Substitutions in a nanobody against dynein light chain roadblock

The target is dynein light chain roadblock from Schizophora flies: MNRILEKVIHQNGTIVDRILSEHTIGYVVSDNTANAVAETSFDNTSAQAILKHLHGLLVSTCQSVVRDIDPSNKLCFMRLGTRKFEYLVAPEEYFTITVVQ

The starting nanobody, numbered sequentially along its chain like the target: QVQLQESGGGLVQAGGSLRLSCAASGTNIVVFSFGWYRQAPGKERELVAGINARGDTDYADSVKSRFTISRDNAKNTVYLQMNSLKPEDTAVYYCAAVSLIKRGEEYWGQGTQVTVSS

Backbone model:
């Protein structure tokens, strides 16, 4: 059987495993084209705040910074440590994931 | 409530082309990987094309360069363009979706028949 083909279909699990762990408090996945929450474990108010501030404002700003430092480079991942929580943000082409832990 | 509906199958002569569609409802496909499977009479179901949530694709050797899988997240639909069809491509074609977020969550369409005559 073609293991490479099966790996393409399940490759998302490998990335999700790095972000979603047993210590996860919650997550938000956004659809980048629709600029909308696609899936979340949080209530709507919390998910919209993450969409607006993390997936929108912060990701856009950091992508610009990375591109300005090195135009051939691309933002893949951000980690924000705060007093209460850690935010793990992974922007992809079609979707963006934030995990809170 | 997630449902997948295949369409676009039919009878075509060898060397012809078909475009299969897999329309999803009840979810946003942005969080899914997709595979097109086929099953010919007396054979086991085989995965022939896959596309992940990032848009990366891969193909079985038997269909490479002839088949193209694509997704249109705005239309909530996945496609399989099948060119240079051969009688050995005759099968029921199934669309399957695998969740990025919910482990073990997968969905299957009911299939669409593709028949390639010589």
């Amino acid at each position: 059987m073609n293991r490479i083909l099966e790996k393409v279909i399940h490759q998302n699990g490998t990335i999700v495993d790095r972000i979603l762990s047993e210590h996860t408090i919650g997550y938000v996945v956004s659809d980048n084209t629709a600029n909308a929450v696609a899936e979340t474990s949080f209530d709507n108010t919390s998910a919209q705040a993450i969409l607006k501030h993390l997936h929108g404002l912060l990701v856009s700003t950091c992508q610009s910074v990375v591109r300005d430092i090195d135009p051939s480079n691309k933002l893949c991942f951000m980690r924000l440590g705060t007093r209460k929580f850690e935010y793990l943000v992974a922007p992809e082409e079609y979707f963006t994931i934030t995990v809170v832990q | 409530q997630v449902q997948l509906q295949e369409s676009g199958g039919g009878l075509v002569q060898a060397g012809g082309s078909l475009r299969l569609s897999c329309a999803a409802s009840g979810t946003n496909i942005v969080v899914f990987s997709f595979g097109w499977y086929r099953q010919a009479p007396g054979k086991e179901r085989e995965l022939v094309a896959g596309i992940n949530a990032r848009g990366d694709t891969d193909y079985a050797d038997s269909v490479k360069s002839r088949f193209t899988i694509s997704r249109d997240n705005a239309k909530n639909t996945v496609y399989l363009q099948m060119n240079s069809l051969k009688p050995e491509d005759t099968a029921v074609y199934y669309c399957a979706a695998v969740s990025l977020i919910k482990r073990g969550e997968e969905y299957w369409g009911q299939g669409t028949q593709v028949t390639v005559s010589s």

All structures and outcomes here are computational predictions, not measurements.

The first mutant is Gly50Pro + Asp58Tyr, in the nanobody's CDR2. Gly50 grazes target Leu5, Val8 and Ile9, while Asp58 packs against Leu5 and Val8 and hydrogen-bonds to the Leu5 backbone. The mutant ranks far below the starting design, which remains the incumbent, the best design so far. No reliable pose emerges. Proline may distort the backbone, or tyrosine may crowd the target helix.

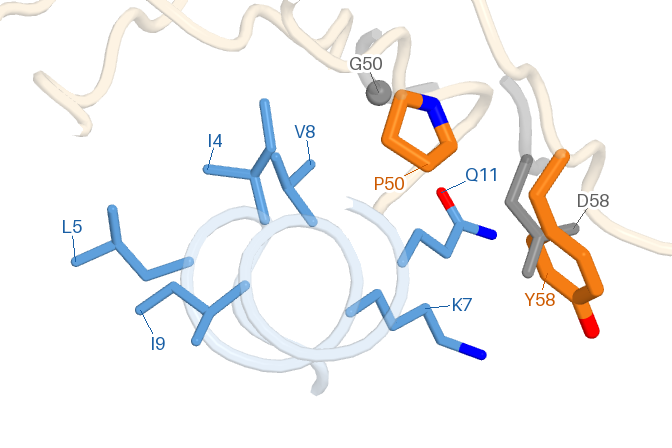
Gly50Pro + Asp58Tyr near target Leu5, Val8 and Ile9, with old side chains gray, new ones orange and target residues blue. Only one of the repeated predictions is pictured each time, with dashes for its possible hydrogen bonds; a bond that most other predictions lack is treated as absent in the text.

Next comes Ser33Trp + Asn52His + Tyr59Met. In CDR1, Ser33 rests on target Ile9 and hydrogen-bonds to its backbone and to Asn12. Asn52 contacts target Val8, and Tyr59 brushes Asn2 and Leu5. This is a far poorer predicted binder, with no dependable placement. Tryptophan probably cannot fit where a small hydroxyl meets the helix, though the other substitutions may contribute.

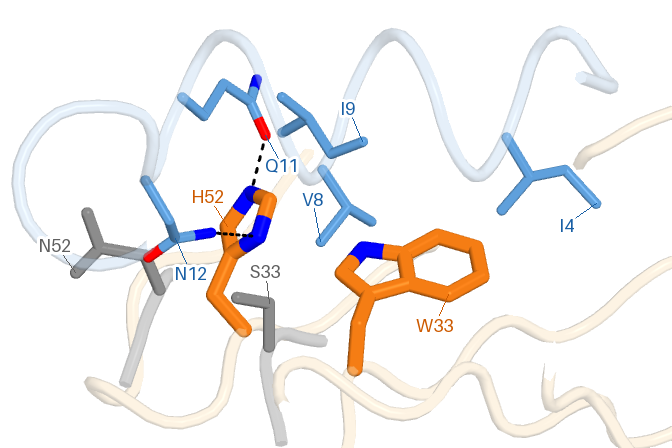
Ser33Trp and Asn52His beside target Val8, Ile9 and Asn12.

Val30Leu + Thr57Leu changes a CDR1 valine lying against target Asp31, Tyr94 and Phe95, and a CDR2 threonine just reaching Val8. The mutant scores below the incumbent. Leu30 keeps the same neighbors and Leu57 skims target Asn12, but the pose shifts. Nanobody Asn28 loses target Asp31 and Ala38, and Val98 replaces framework Leu47 against target Leu5. The added bulk may push the nanobody out of position.

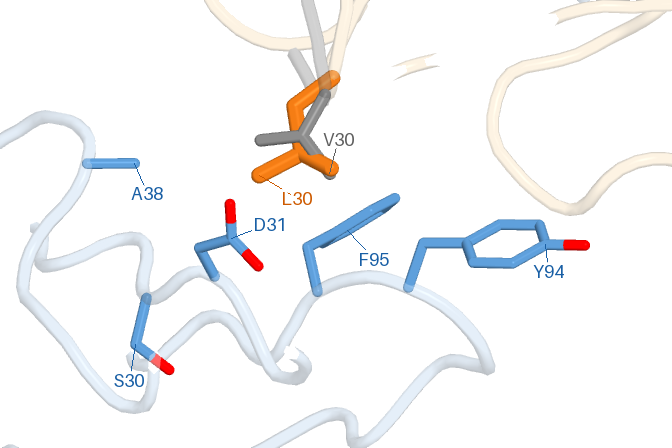
Val30Leu among target Asp31, Tyr94 and Phe95.

Val30Asn + Ser33Glu revisits the valine against the target's aromatic rings and the serine bonded to its helix. It ranks far lower and cannot be placed with confidence. Asparagine likely suits the rings poorly, while glutamate brings a charge close to Ile9 and cannot donate serine's hydrogen bond.

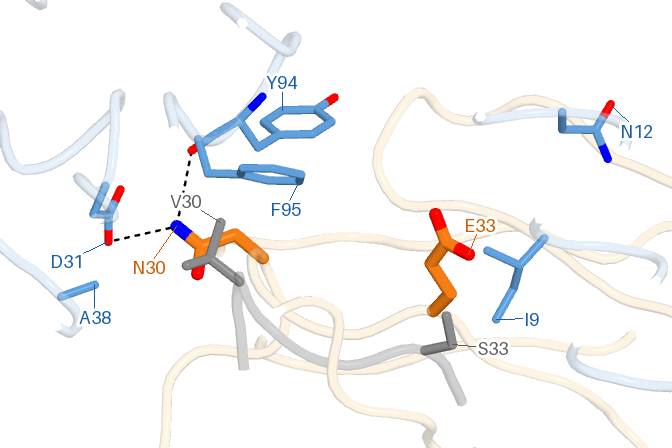
Val30Asn + Ser33Glu with target Ile9, Asn12, Tyr94 and Phe95.

In Phe34Ile + Ser99Arg + Lys102Arg, the original CDR1 phenylalanine hardly reaches target Ile9. In CDR3, Ser99 has no lasting contact and Lys102 forms a salt bridge with target Glu39. The mutant is a better predicted binder and becomes the incumbent. Arg99 takes over the bridge, while Ile34 and Arg102 hold no steady contact. Nanobody Val30 loses target Phe95, and Ile101 loses Val29. Position 99 may offer a better approach to Glu39, but the gain cannot be assigned to one substitution.

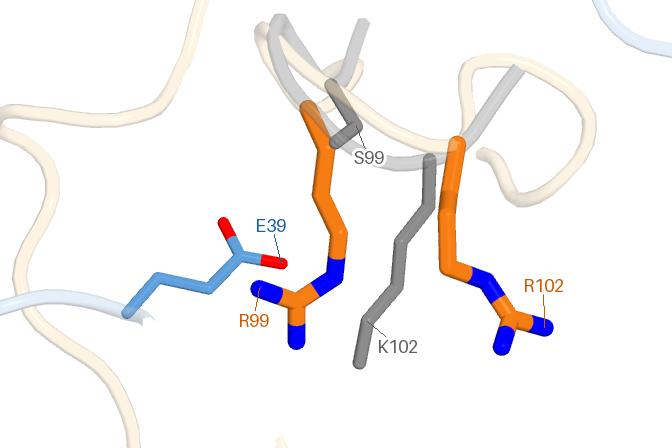
Ser99Arg and Lys102Arg near target Glu39.

On this new background comes Asp58Asn + Leu100Asn + Glu106Asp. Asp58 now lightly touches target Lys7, Val8 and Gln11, Leu100 packs against Val16 and Phe95, and Glu106 meets Asn2. The result scores far below the incumbent and has no trustworthy pose. A polar amide in leucine's hydrophobic site is a plausible cause.

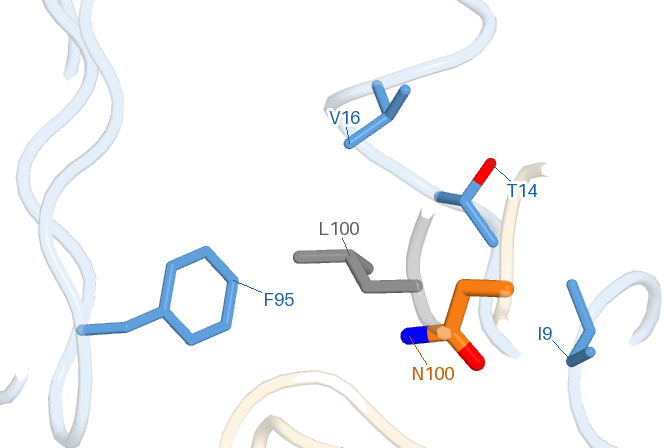
Leu100Asn overlaid on the incumbent's pose, near target Val16 and Phe95.

Val31Asn + Ser33Ile alters the CDR1 residues resting on target Val29 and Ile9, respectively. It ranks much lower. Yet Asn31 keeps Val29 and adds a hydrogen bond to target Glu39, Ile33 covers Val8 and Ile9, and nanobody Arg99 gains packing against Glu39. These contacts do not explain the drop, though burying an amide or enlarging position 33 could be costly.

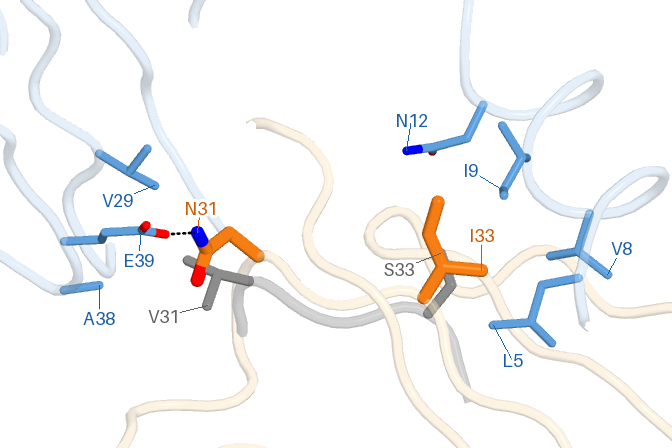
Val31Asn + Ser33Ile with target Val8, Ile9, Val29 and Glu39.

Arg54Gly + Arg99Ser replaces two arginines. Arg54, in CDR2, lies against target Phe95 and Glu92 and forms a salt bridge with the latter, while Arg99 pairs with Glu39. Predicted binding is far poorer. Gly54 makes only a backbone hydrogen bond to target Asn12, and Ser99 has no stable partner. Nanobody Arg102 picks up the Glu39 bridge, and Val30 and Ile101 regain their earlier contacts, but Leu100 loses target Val16. Since Glu39 stays paired, losing the Arg54 side chain seems the likelier cost.

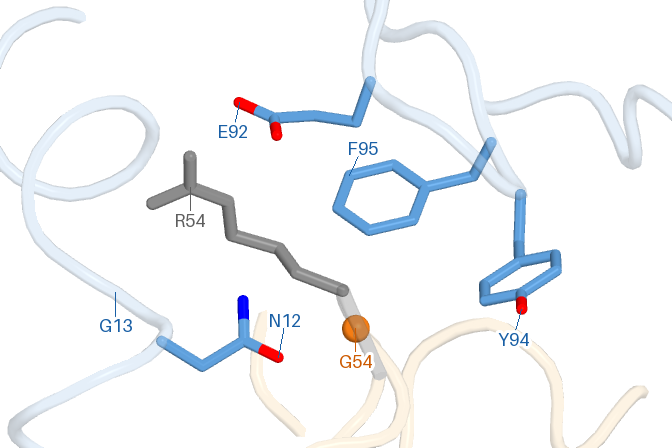
Arg54Gly near target Asn12, Glu92 and Phe95.

Gly35Asp + Ile101Val pairs a CDR1 position lacking steady target contact with a CDR3 isoleucine lying on target Leu20 and Tyr27. The mutant falls far below the incumbent, without a credible pose. Valine may be too short for that patch, or aspartate may disturb the nanobody's own packing.

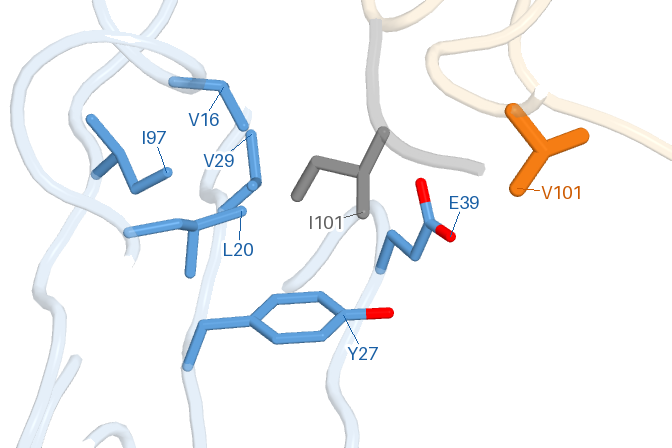
Ile101Val overlaid on the incumbent's pose, near target Leu20 and Tyr27.

Asn52Ser + Asp56Ile lies within CDR2, where Asn52 now packs against target Asn12 and Asp56 grazes Val8. It scores above the incumbent and replaces it. Ser52 hydrogen-bonds to Asn12, and Ile56 lies along target Gln11. The shorter serine may align better with the amide, while isoleucine offers a nonpolar surface to the glutamine's methylenes. Either or both could supply the gain.

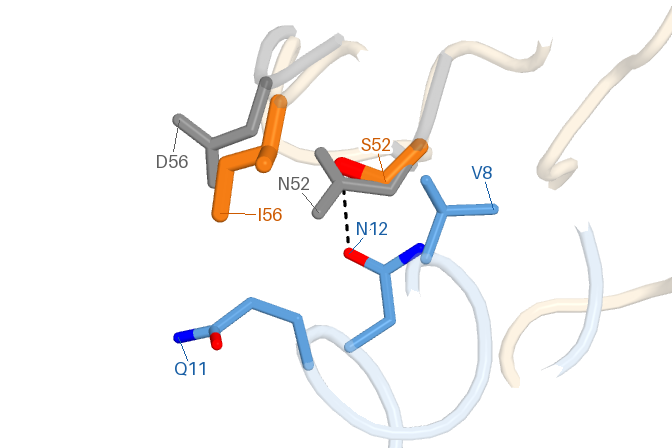
Asn52Ser + Asp56Ile beside target Val8, Gln11 and Asn12.

Ile34Tyr + Gly50His + Leu100Pro follows. Ile34 and Gly50 only brush target Leu5 and Val8, respectively, and Leu100 still sits against Val16 and Phe95. This is a much poorer predicted binder, and its placement is unresolved. Proline would shorten the hydrophobic contact and constrain CDR3, while histidine may lack room near the helix.

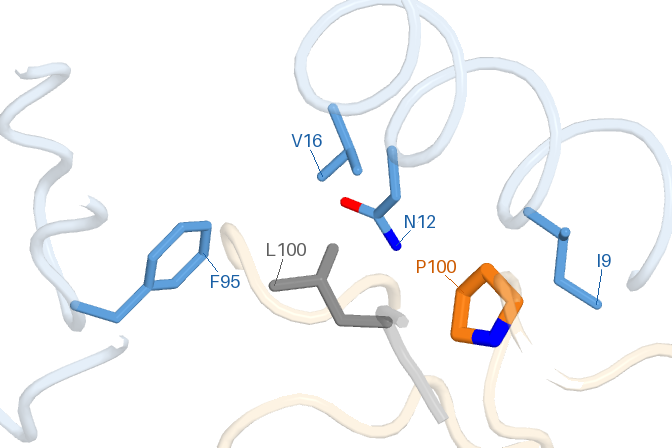
Leu100Pro overlaid on the incumbent's pose, near target Val16 and Phe95.

Ser52Thr + Tyr59Leu changes the serine bonded to target Asn12 and a tyrosine that now has no persistent target contact. The mutant ranks lower. Thr52 touches Asn12 without the hydrogen bond, and Leu59 stays out of the interface. Threonine's extra methyl may turn its hydroxyl away, although an indirect effect from position 59 remains possible.

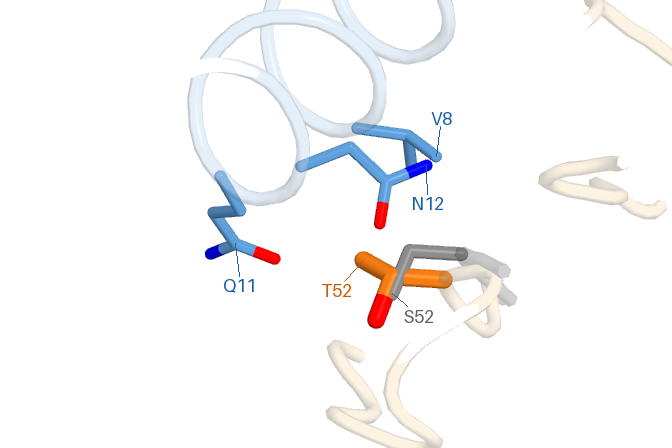
Ser52Thr beside target Gln11 and Asn12.

Next is Asn28Gly + Arg54Leu + Arg99Trp. Asn28, in CDR1, hydrogen-bonds to target Asp31 and touches Ala38. Arg54 now packs against target Asn12, Ile15, Glu92 and Phe95, with a salt bridge to Glu92 and a backbone hydrogen bond to Asn12. Arg99 only skims Glu39. The mutant scores far lower and yields no reliable complex. Removing the partners of both Asp31 and Glu92 is a likely reason.

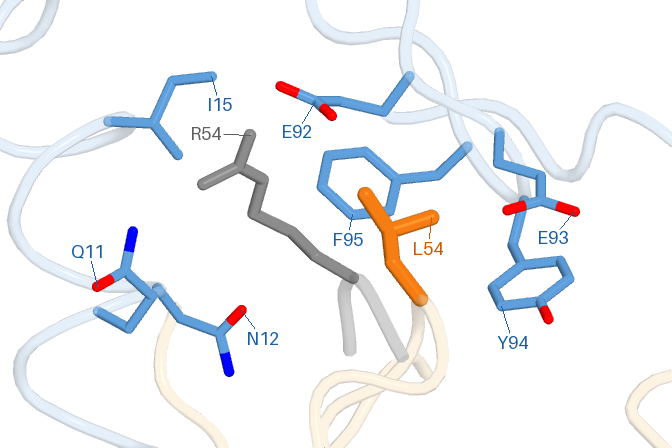
Arg54Leu overlaid on the incumbent's pose, among target Asn12, Ile15, Glu92 and Phe95.

Val98Met + Arg103Lys changes CDR3, where Val98 meets target Ile9 and Arg103 forms a salt bridge with Asp17. It ranks far below the incumbent. Met98 keeps Ile9 and also reaches target Leu5, and Lys103 retains the bridge, so the contacts leave the decline unexplained.

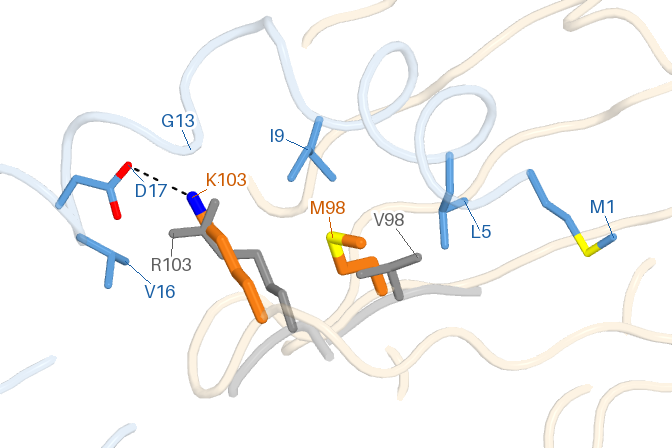
Val98Met + Arg103Lys with target Leu5, Ile9 and Asp17.

In Ser33Lys + Gly55Tyr + Thr57Ile, the original Ser33 hydrogen-bonds to target Asn12, Gly55 in CDR2 grazes Tyr94, and Thr57 has no regular partner. Predicted binding is much poorer, with no convincing pose. Lysine joins tryptophan, glutamate and isoleucine among the larger residues at position 33 in lower-ranked mutants. This suggests limited space, though none was tried alone.

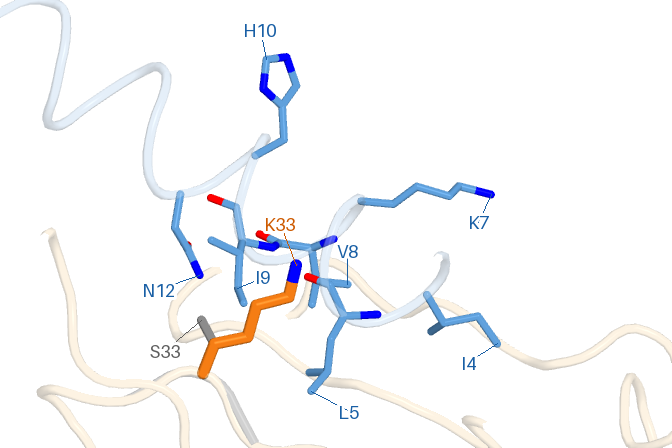
Ser33Lys overlaid on the incumbent's pose, near target Val8, Ile9 and Asn12.

Arg54Phe + Arg103Lys replaces the arginines paired with target Glu92 and Asp17. The mutant scores far below the incumbent and cannot be positioned reliably. Phenylalanine might suit Phe95 but cannot balance Glu92's charge. Lys103 also appeared in an earlier low-ranking mutant, so it may share responsibility.

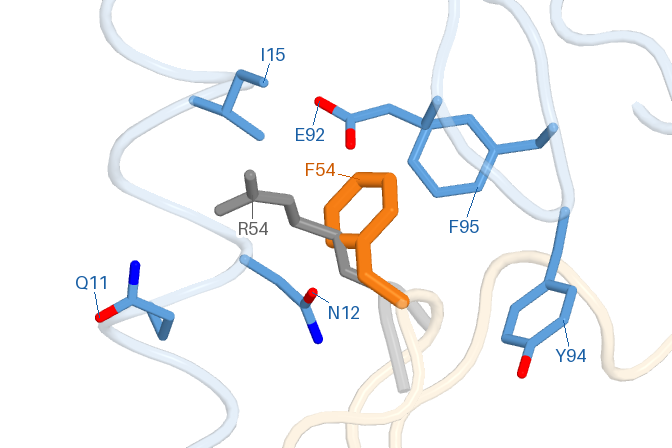
Arg54Phe overlaid on the incumbent's pose, near target Ile15, Glu92 and Phe95.

Asn28Arg + Ser52Thr + Tyr59Asn alters the residues hydrogen-bonded to target Asp31 and Asn12, along with the noncontacting Tyr59. It ranks far lower. Arg28 forms a salt bridge with Asp31 but no longer packs against Ala38, Thr52 again lacks the bond to Asn12, and Asn59 finds no steady partner. The new bridge apparently fails to offset the other changes.

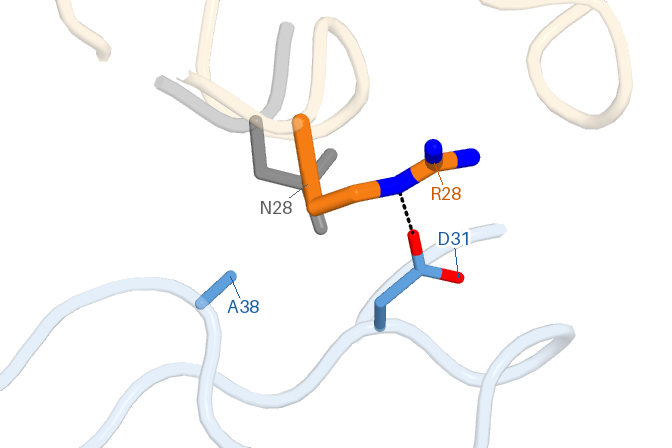
Asn28Arg beside target Asp31 and Ala38.

The best design carries Phe34Ile + Asn52Ser + Asp56Ile + Ser99Arg + Lys102Arg. It is a far better predicted binder than the start, with moderate confidence in its modelled interface. Its sequence is: QVQLQESGGGLVQAGGSLRLSCAASGTNIVVFSIGWYRQAPGKERELVAGISARGITDYADSVKSRFTISRDNAKNTVYLQMNSLKPEDTAVYYCAAVRLIRRGEEYWGQGTQVTVSS

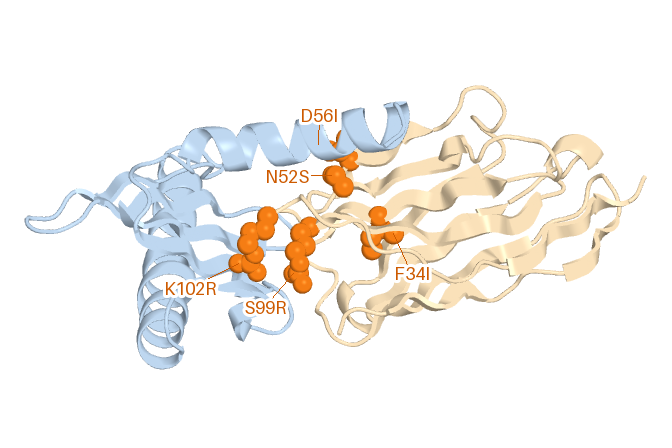
The final complex, with the target pale blue, the nanobody pale orange and side chains differing from the start as orange spheres.

Against this target, the predictions favor small hydroxyl side chains at nanobody positions 33 and 52, where serines hydrogen-bond to Asn12 on the target helix. They also favor closely fitted aliphatic residues. Val98 and Ile56 meet the helix at Ile9 and Gln11, Leu100 spans target Val16 and Phe95, and Ile101 covers Leu20 and Tyr27. Val30, Val31 and Ala53 lie against target Tyr94, Val29 and Phe95, respectively.

Polar partners complete the predicted interface: nanobody Arg54 with target Glu92, Arg103 with Asp17, Asp58 with Lys7, Asn28 with Asp31, and Arg102 with Tyr27. Arg99 arrived with an improvement, but its bridge to Glu39 does not persist in the final model.

The predictions discourage enlarging positions 33 or 50, replacing Arg54 with an uncharged residue, and putting polar or shorter side chains at the hydrophobic contacts. Even conservative swaps and added contacts accompany lower rankings. Because every mutant combines substitutions, these preferences are inferences about individual positions.